# Side-chain substitutions in a minibinder against proline iminopeptidase

This site on a Bacillota proline iminopeptidase asks a binder to match two kinds of chemistry at once. A helical surface rich in leucine, valine and phenylalanine lies beside charged side chains and exposed backbone groups, which give up favorable contacts with water when they are covered.

Target sequence: MNCIFVHGLGQNAASWQRIIDYIETGSHQIASPDLFLSLEEGKVDYHHLYQRFYDYCERLKGPVHLCGLSLGAILSLNYAIDRPEKVQSLILINAQYKMPRFLLSLQNVVFRMLPSPVFQKMGLPKKDVIQLTTSMKQLDFSRELADISCPTLILCGEKDKPNKKAAEQLSSLINGASLKIIRKAGHEANTDNPKELAEIINDFWNTSVSYPSKHESV

Starting binder sequence: MRAAVRALLAREGILPLAEHFERHPGEGPVNDPSSLRVVRQTLAFIRKPDDDPNLDEDIDALARTLARLR

Predicted complex (target, then binder):
Amino acid sequence: MNCIFVHGLGQNAASWQRIIDYIETGSHQIASPDLFLSLEEGKVDYHHLYQRFYDYCERLKGPVHLCGLSLGAILSLNYAIDRPEKVQSLILINAQYKMPRFLLSLQNVVFRMLPSPVFQKMGLPKKDVIQLTTSMKQLDFSRELADISCPTLILCGEKDKPNKKAAEQLSSLINGASLKIIRKAGHEANTDNPKELAEIINDFWNTSVSYPSKHESV
Amino acid sequence: MRAAVRALLAREGILPLAEHFERHPGEGPVNDPSSLRVVRQTLAFIRKPDDDPNLDEDIDALARTLARLR
Repeated sequence: MNCIFVHGLGQNAASWQRIIDYIETGSHQIASPDLFLSLEEGKVDYHHLYQRFYDYCERLKGPVHLCGLSLGAILSLNYAIDRPEKVQSLILINAQYKMPRFLLSLQNVVFRMLPSPVFQKMGLPKKDVIQLTTSMKQLDFSRELADISCPTLILCGEKDKPNKKAAEQLSSLINGASLKIIRKAGHEANTDNPKELAEIINDFWNTSVSYPSKHESV
Repeated sequence: MRAAVRALLAREGILPLAEHFERHPGEGPVNDPSSLRVVRQTLAFIRKPDDDPNLDEDIDALARTLARLR
């Protein structure tokens, strides 16, 4: 199984290490690409980031199992819509599927005025964070959610209140999706409660992946 | 800092919308408690005087709240 862990803004590939330490390693081939490593200057926007992620997944032989957090969840969702035969299971953690344009416009204005040290924790320079989040404002996958056919698990950290409504909507709009809350976890659930999250992921991959949801038409 | 954020929100036409959604929760894009909290926290930040001693704490709190929209 090609199991791909996709980090969000403020994280990197190493952010998944504690999850990976708890994952059952039987037939799994585990990878965690670093989304921001070796980015070209001036190309830190959603389109270029998605194209790099798309190309990464296409180079993998066979189906993939995606586990994305925040920005990584949005990339994983986008890929599952574009390449349904390639994605055998989908885990979305603290995800949005329709970017809140007004709230992002508000964020953009405030971010432009905030001092650069505030952005050190995001793993990108201030200008790149603003370019990326601005380029995401028009993203809206609402119309494509019903077309996702693979087993899907929606996860939200207990403390990640801003994303809870989107998680509830994702679980109702994606056919056969389930929703679980990760206790004591905020936005960075993979570092906030890695053991519980890993147990949930292991259980999902062991029980749900054996039967792809749409490969048998009569 | 607060006055500068307020001025830019006003210049971009965002401030009157934010104030409208604060008064009319559930209308348009601010239709859940978490979205409303983002609006309210931003407005509370710019309504404090610039010499308020909690500025650095308030910047960090606002940045964390806004960063969760990612």

The binder has 70 residues and four helices. Helices 1 and 2 cover the target from Phe102 to Met113, helix 3 reaches its Lys161 and Pro162, and helix 4 runs past its Gln107 toward its Ser70. All structures and outcomes described here are computational predictions about the interface, not measurements. Each round is compared with the parent, the best design up to that point.

## 1. L66V

Binder Leu66, in helix 4, rests against target Gln107, Val110 and Phe111. Replacing it with valine is expected to hurt greatly. Val66 keeps the same partners and the backbone hydrogen bond to Gln107, so the cost may lie in a looser fit or in valine's lower helix propensity.

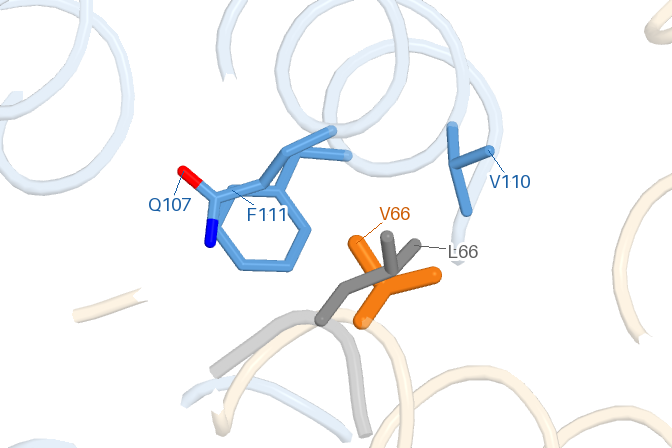
L66V beside Gln107, Val110 and Phe111, with the old side chain gray, the new one orange and target residues blue. Throughout, dashed lines are the polar contacts of just the one model drawn; the text follows the consensus of the predictions, so the two can differ.

## 2. D32L

Asp32, in a binder loop, lies against target Lys165. With leucine here, the design is predicted to bind far worse. The variant cannot be placed reliably on the target, but a plausible cause is the loss of a negative charge beside the lysine.

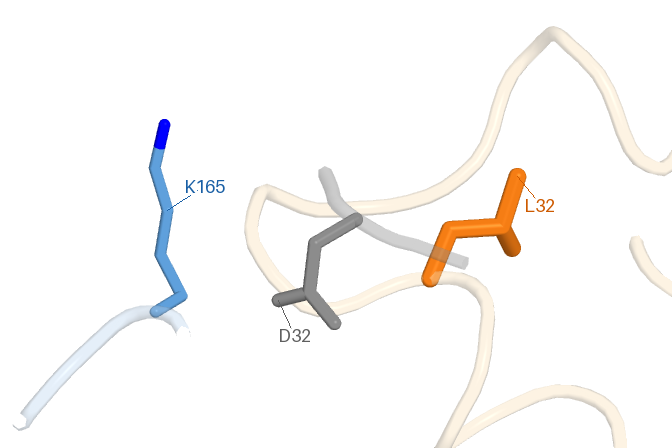
D32L with target Lys165.

## 3. E12Q

Glu12 in binder helix 1 touches target Val109 and forms a salt bridge with Arg112. The glutamine variant is expected to be a much weaker binder. Gln12 only grazes Val109 and loses the salt bridge, apparently with nothing in this parent to compensate.

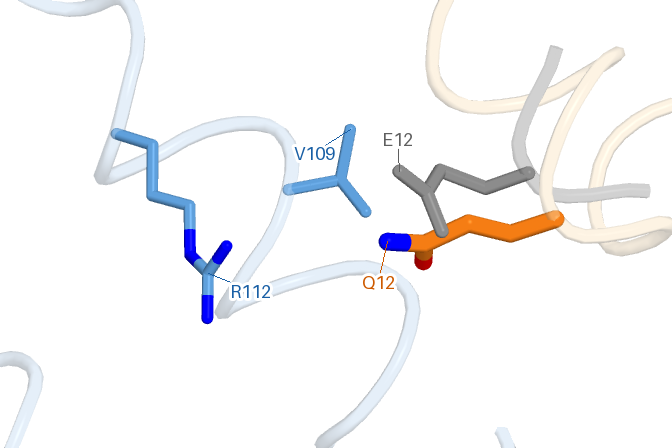
E12Q with target Val109 and Arg112.

## 4. L69P

Leu69, at the end of binder helix 4, contacts target Leu103 and Leu104. Proline in its place is expected to hurt severely, and no dependable binding geometry emerges. Proline lacks both leucine's reach and a backbone NH, so it probably gives up hydrophobic contact while distorting the helix end.

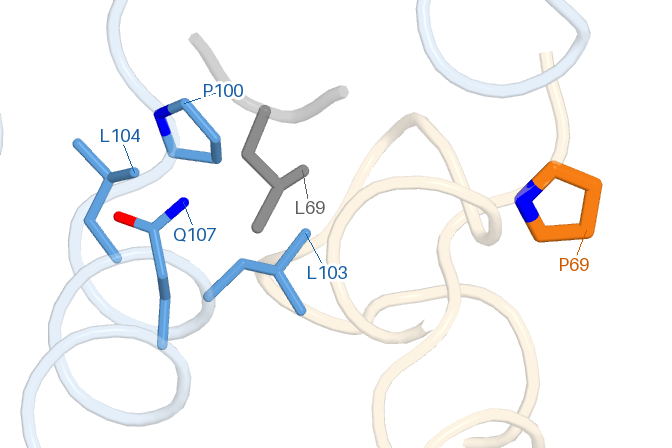
L69P laid onto the parent's pose, with target Pro100, Leu103, Leu104 and Gln107.

## 5. F21Y

Phe21 in helix 2 is among the binder residues surrounding target Phe102. The tyrosine variant is predicted to bind better and becomes the parent. Tyr21 preserves the aromatic contact, and binder Ser34 now also leans on target Lys161. No target hydrogen bond appears for the added hydroxyl, so the contacts explain little of the gain.

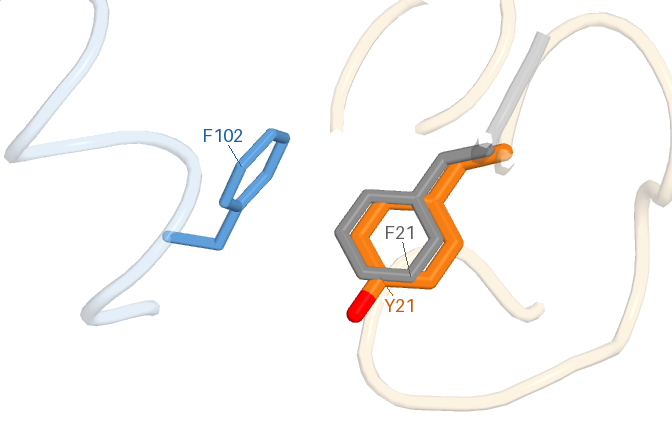
F21Y with target Phe102.

## 6. L66T

Threonine replaces binder Leu66 against target Gln107, Val110 and Phe111. The result is expected to be a far weaker binder. Thr66 touches only Gln107, without the backbone hydrogen bond, and binder Asn31 and Ser34 lose their hydrogen bonds to the target. A short, polar, β-branched residue seems poorly suited to this nonpolar patch.

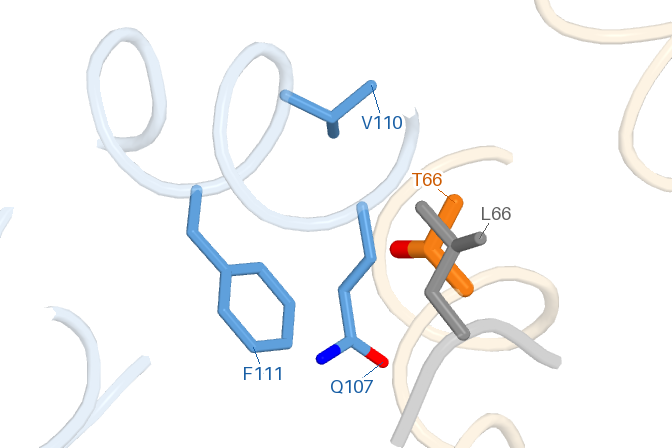
L66T with target Gln107, Val110 and Phe111.

## 7. R68S

Arg68 in binder helix 4 lies along target Pro162 and His187. Serine leaves predicted binding about the same, and the parent is kept. Ser68 merely brushes those residues and Asn163, which suggests that arginine's length and charge bring little net benefit.

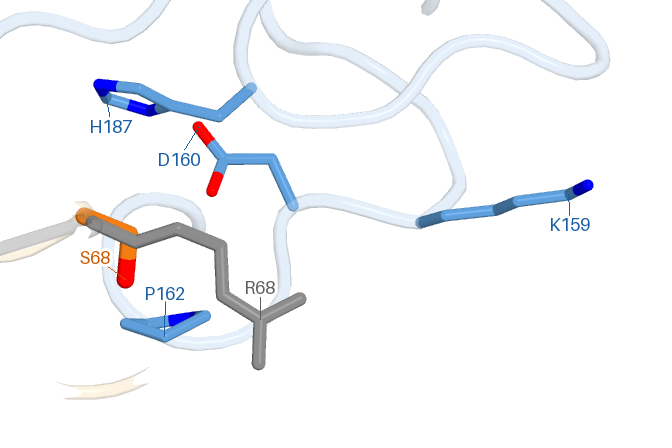
R68S with target Lys159, Asp160, Pro162 and His187.

## 8. R70Q

In the parent, the binder's terminal Arg70 makes only glancing contacts, including with target Leu9, Ser70 and His187. Substituting glutamine is expected to help, and the change is carried forward.

The Gln70 backbone hydrogen-bonds to target Ser70 and to the backbone of Leu71. The residue also forms a hydrogen bond with target Gln107 and fits against Thr133 and Met136, while binder Ala67 gains contact with target Met122. The shorter, neutral amide probably settles into this pocket more readily than arginine.

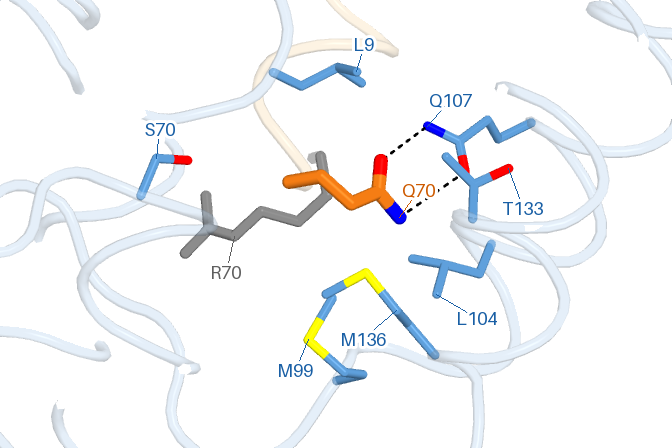
R70Q with target Leu9, Ser70, Gln107, Thr133 and Met136.

## 9. L66V

Valine again replaces binder Leu66 against target Gln107, Val110 and Phe111, now in a parent carrying F21Y+R70Q. The variant is predicted to bind much worse. Val66 no longer reaches Phe111, and contacts with target Leu114 and Met122 disappear elsewhere. Leucine's length may help seat helix 4 as a whole.

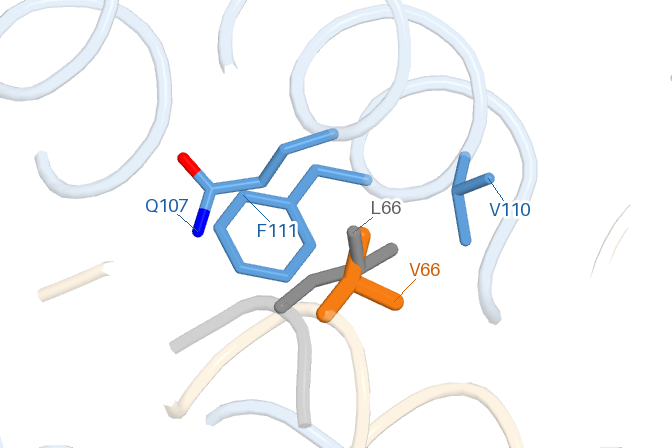
L66V with target Gln107, Val110 and Phe111.

## 10. R68A

Binder Arg68, which now contacts target His187, is trimmed to alanine. Predicted binding is essentially unchanged, so the parent stays. Ala68 still touches His187, and its backbone hydrogen-bonds to target Asn163. A long side chain again appears dispensable here.

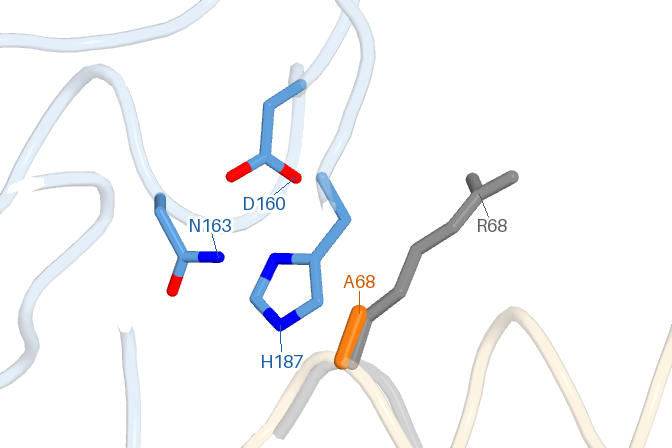
R68A with target Asp160, Asn163 and His187.

## 11. L8F+L9F+A18V+A63I

In binder helix 1, Leu8 touches target Val109 and Met113, and Leu9 touches target Leu106 and Val109. Ala18 in helix 2 meets target Phe102, while Ala63 in helix 4 skims target Phe111, Leu114, Val118 and Met122. Enlarging all four is expected to hurt greatly. The modelled complex is too uncertain to assign new contacts. Crowding is plausible, but no single substitution can be blamed.

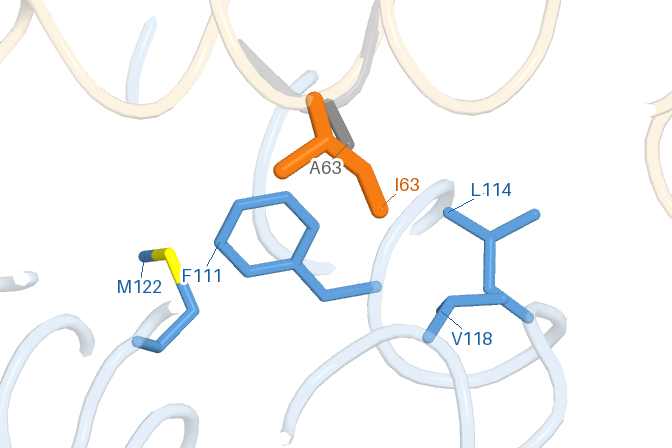
A63I with target Phe111, Leu114, Val118 and Met122.

## 12. A4R+I14L+R37Y+R68S

One residue changes in each binder helix. Ala4 and Arg37 lightly touch target Met113 and Lys161, respectively, Ile14 sits on target Phe102 and Ser105, and Arg68 meets target His187. The combination is predicted to bind far worse.

Arg4 contacts Met113, Leu14 adds target Leu106, and Tyr37 meets target Asp160 and Pro162 while hydrogen-bonding to the Lys159 backbone. However, Ser68 has no stable partner, and binder Pro29, Ile59 and Ala67 lose hydrophobic contacts. These scattered losses suggest a shift in seating whose cause is not isolated.

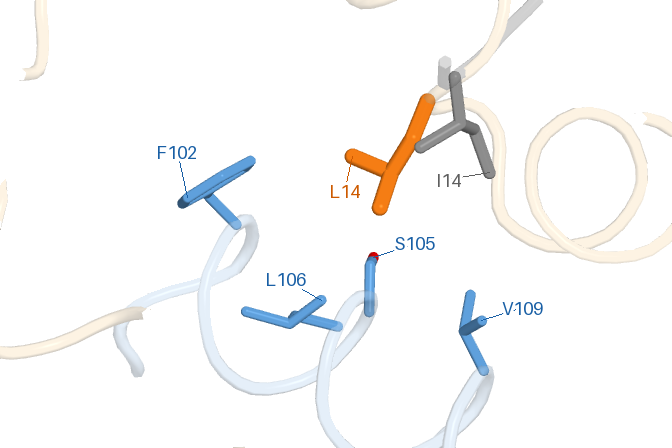
I14L with target Phe102, Ser105, Leu106 and Val109.

## 13. L8A+E12Q+R37Y+R68Y

Binder Leu8 covers target Val109 and Met113, and Glu12 pairs with target Arg112. Binder Arg37 grazes target Lys161, and Arg68 rests on target His187. This variant is expected to be a stronger binder, and all four substitutions enter the parent.

Ala8 retains only Met113, and Gln12 lies on Val109 without the salt bridge. Tyr37 contacts target Lys161 and Pro162, while Tyr68 contacts Pro162 and His187 and hydrogen-bonds through its backbone to target Asn163. Binder Ser34 also gains a hydrogen bond to the backbone of target Lys165. Closer packing around Pro162 may offset E12Q, which is unfavorable alone in round 3, but the credit belongs to the set.

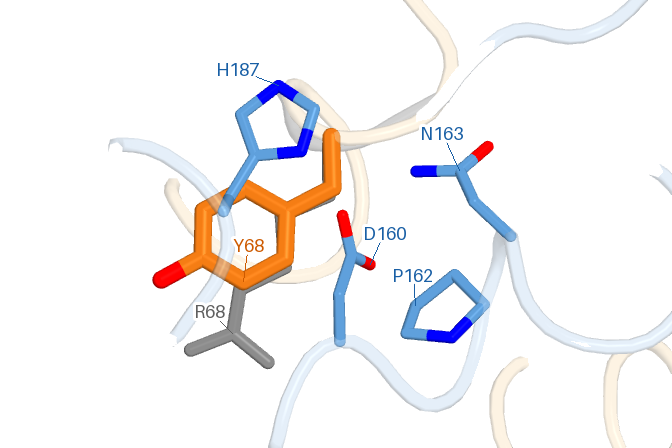
R68Y with target Asp160, Pro162, Asn163 and His187.

## 14. D32Y+I59V+Y68W+L69R

Binder Asp32 adjoins target Lys165. In helix 4, Ile59 touches target Leu114, Tyr68 target Pro162 and His187, and Leu69 target Leu103 and Leu104. Together these substitutions are expected to hurt severely.

Tyr32 and Val59 keep their partners, but the helix end rearranges. Trp68 moves to a target patch that includes Met99, Pro100 and Leu104, while Arg69 turns toward target Leu9 and His187 and forms a salt bridge with Glu188. Binder Ser34 loses both hydrogen bonds to the target. The new contacts apparently cannot replace the original arrangement, though the individual costs are unresolved.

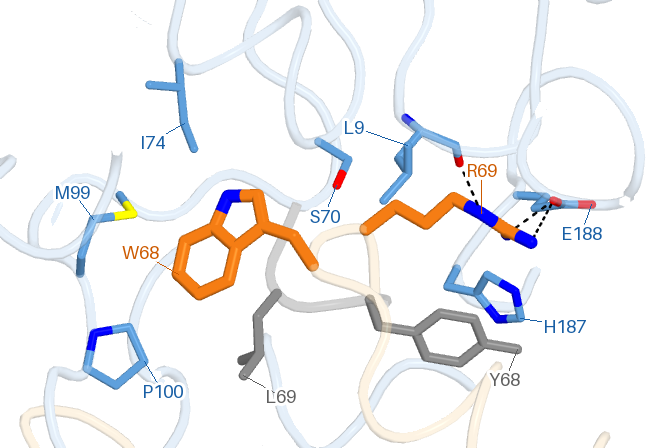
Y68W+L69R with target Leu9, Met99, Pro100, His187 and Glu188.

## 15. Q70K

Binder Gln70 hydrogen-bonds to target Ser70, Leu71 and Gln107 and touches target Leu9, Thr133 and Met136. The lysine variant is predicted to bind worse. Lys70 keeps Ser70, Thr133 and Met136 but loses the bonds to Leu71 and Gln107. As with arginine, a long cation seems to suit this pocket less well than an amide.

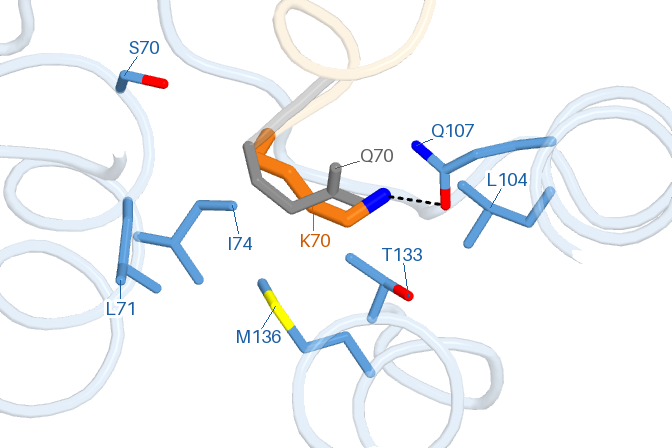
Q70K with target Ser70, Leu71, Gln107, Thr133 and Met136.

## 16. A18L+P33A+I59Q+Y68S

Binder Ala18 touches target Phe102, Ile59 target Leu114, and Tyr68 target Pro162 and His187, whereas Pro33 in helix 3 has no consistent target contact. The substitutions are expected to make little difference and are not kept. Leu18 adds target Leu106, Gln59 shifts to target Pro115, and Ser68 loses Pro162 but retains His187 and the backbone bond to Asn163. Gains and losses may cancel, or each may be small.

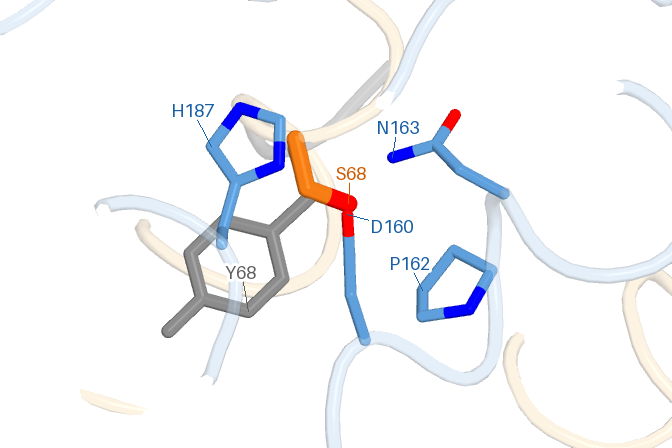
Y68S with target Asp160, Pro162, Asn163 and His187.

## 17. A67L

Ala67 in binder helix 4 meets target Met122. With leucine, the design is predicted to bind about as well as the parent, which is retained. Leu67 additionally reaches target Leu9, but binder Gln70 loses that same contact, so the extra bulk may simply redistribute packing.

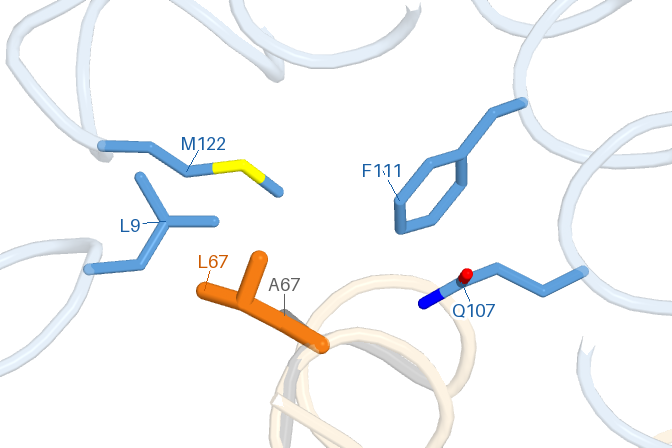
A67L with target Leu9, Gln107, Phe111 and Met122.

## 18. A4V

Ala4 in binder helix 1 just reaches target Met113. Valine is expected to be roughly neutral and is not adopted. Val4 makes fuller contact with Met113, probably too near the edge of the interface to matter.

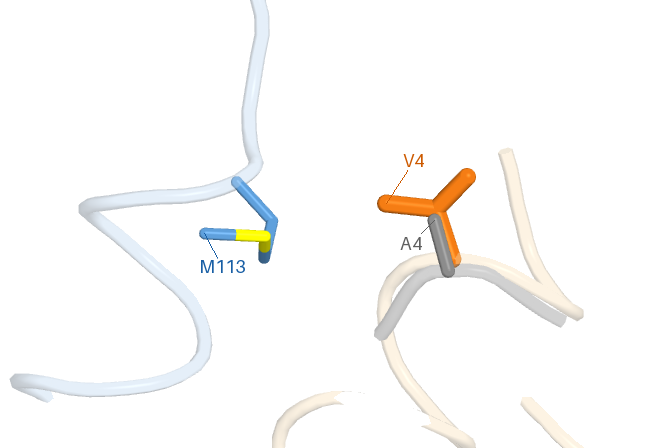
A4V with target Met113.

## The resulting design and what the target favors

The best design is the parent established in round 13, carrying L8A+E12Q+F21Y+R37Y+R68Y+R70Q. It is predicted to bind far better than the start, and its interface is modelled with confidence.

Final binder sequence: MRAAVRAALARQGILPLAEHYERHPGEGPVNDPSSLYVVRQTLAFIRKPDDDPNLDEDIDALARTLAYLQ

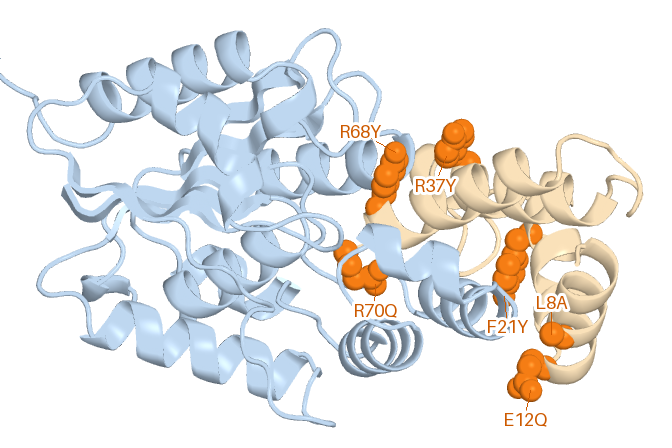
The final complex, with the target pale blue, the binder pale orange and side chains that differ from the start as orange spheres.

The predictions favor a binder anchored by the end of helix 4. Leucine is preferred at position 66, against target Val110 and Phe111, and at position 69, against target Leu103 and Leu104. At position 70, a neutral glutamine that hydrogen-bonds to target Gln107 is favored over arginine or lysine.

Elsewhere, the predictions favor a largely hydrophobic cluster around target Phe102, with tyrosine at binder position 21, and aspartate over leucine at position 32, beside target Lys165. Binder Tyr37 and Tyr68 flank target Pro162 in the best design, although their benefit is seen only together with Ala8 and Gln12. Position 68 also tolerates small residues, and extra hydrophobic bulk at position 4 or 67 brings no predicted gain.

The changes the predictions disfavor are valine or threonine at 66, proline at 69, and removal of the salt bridge between binder Glu12 and target Arg112 as a lone substitution. They also disfavor enlarging positions 8, 9, 18 and 63 together, and combinations that gain new contacts while displacing established hydrophobic ones.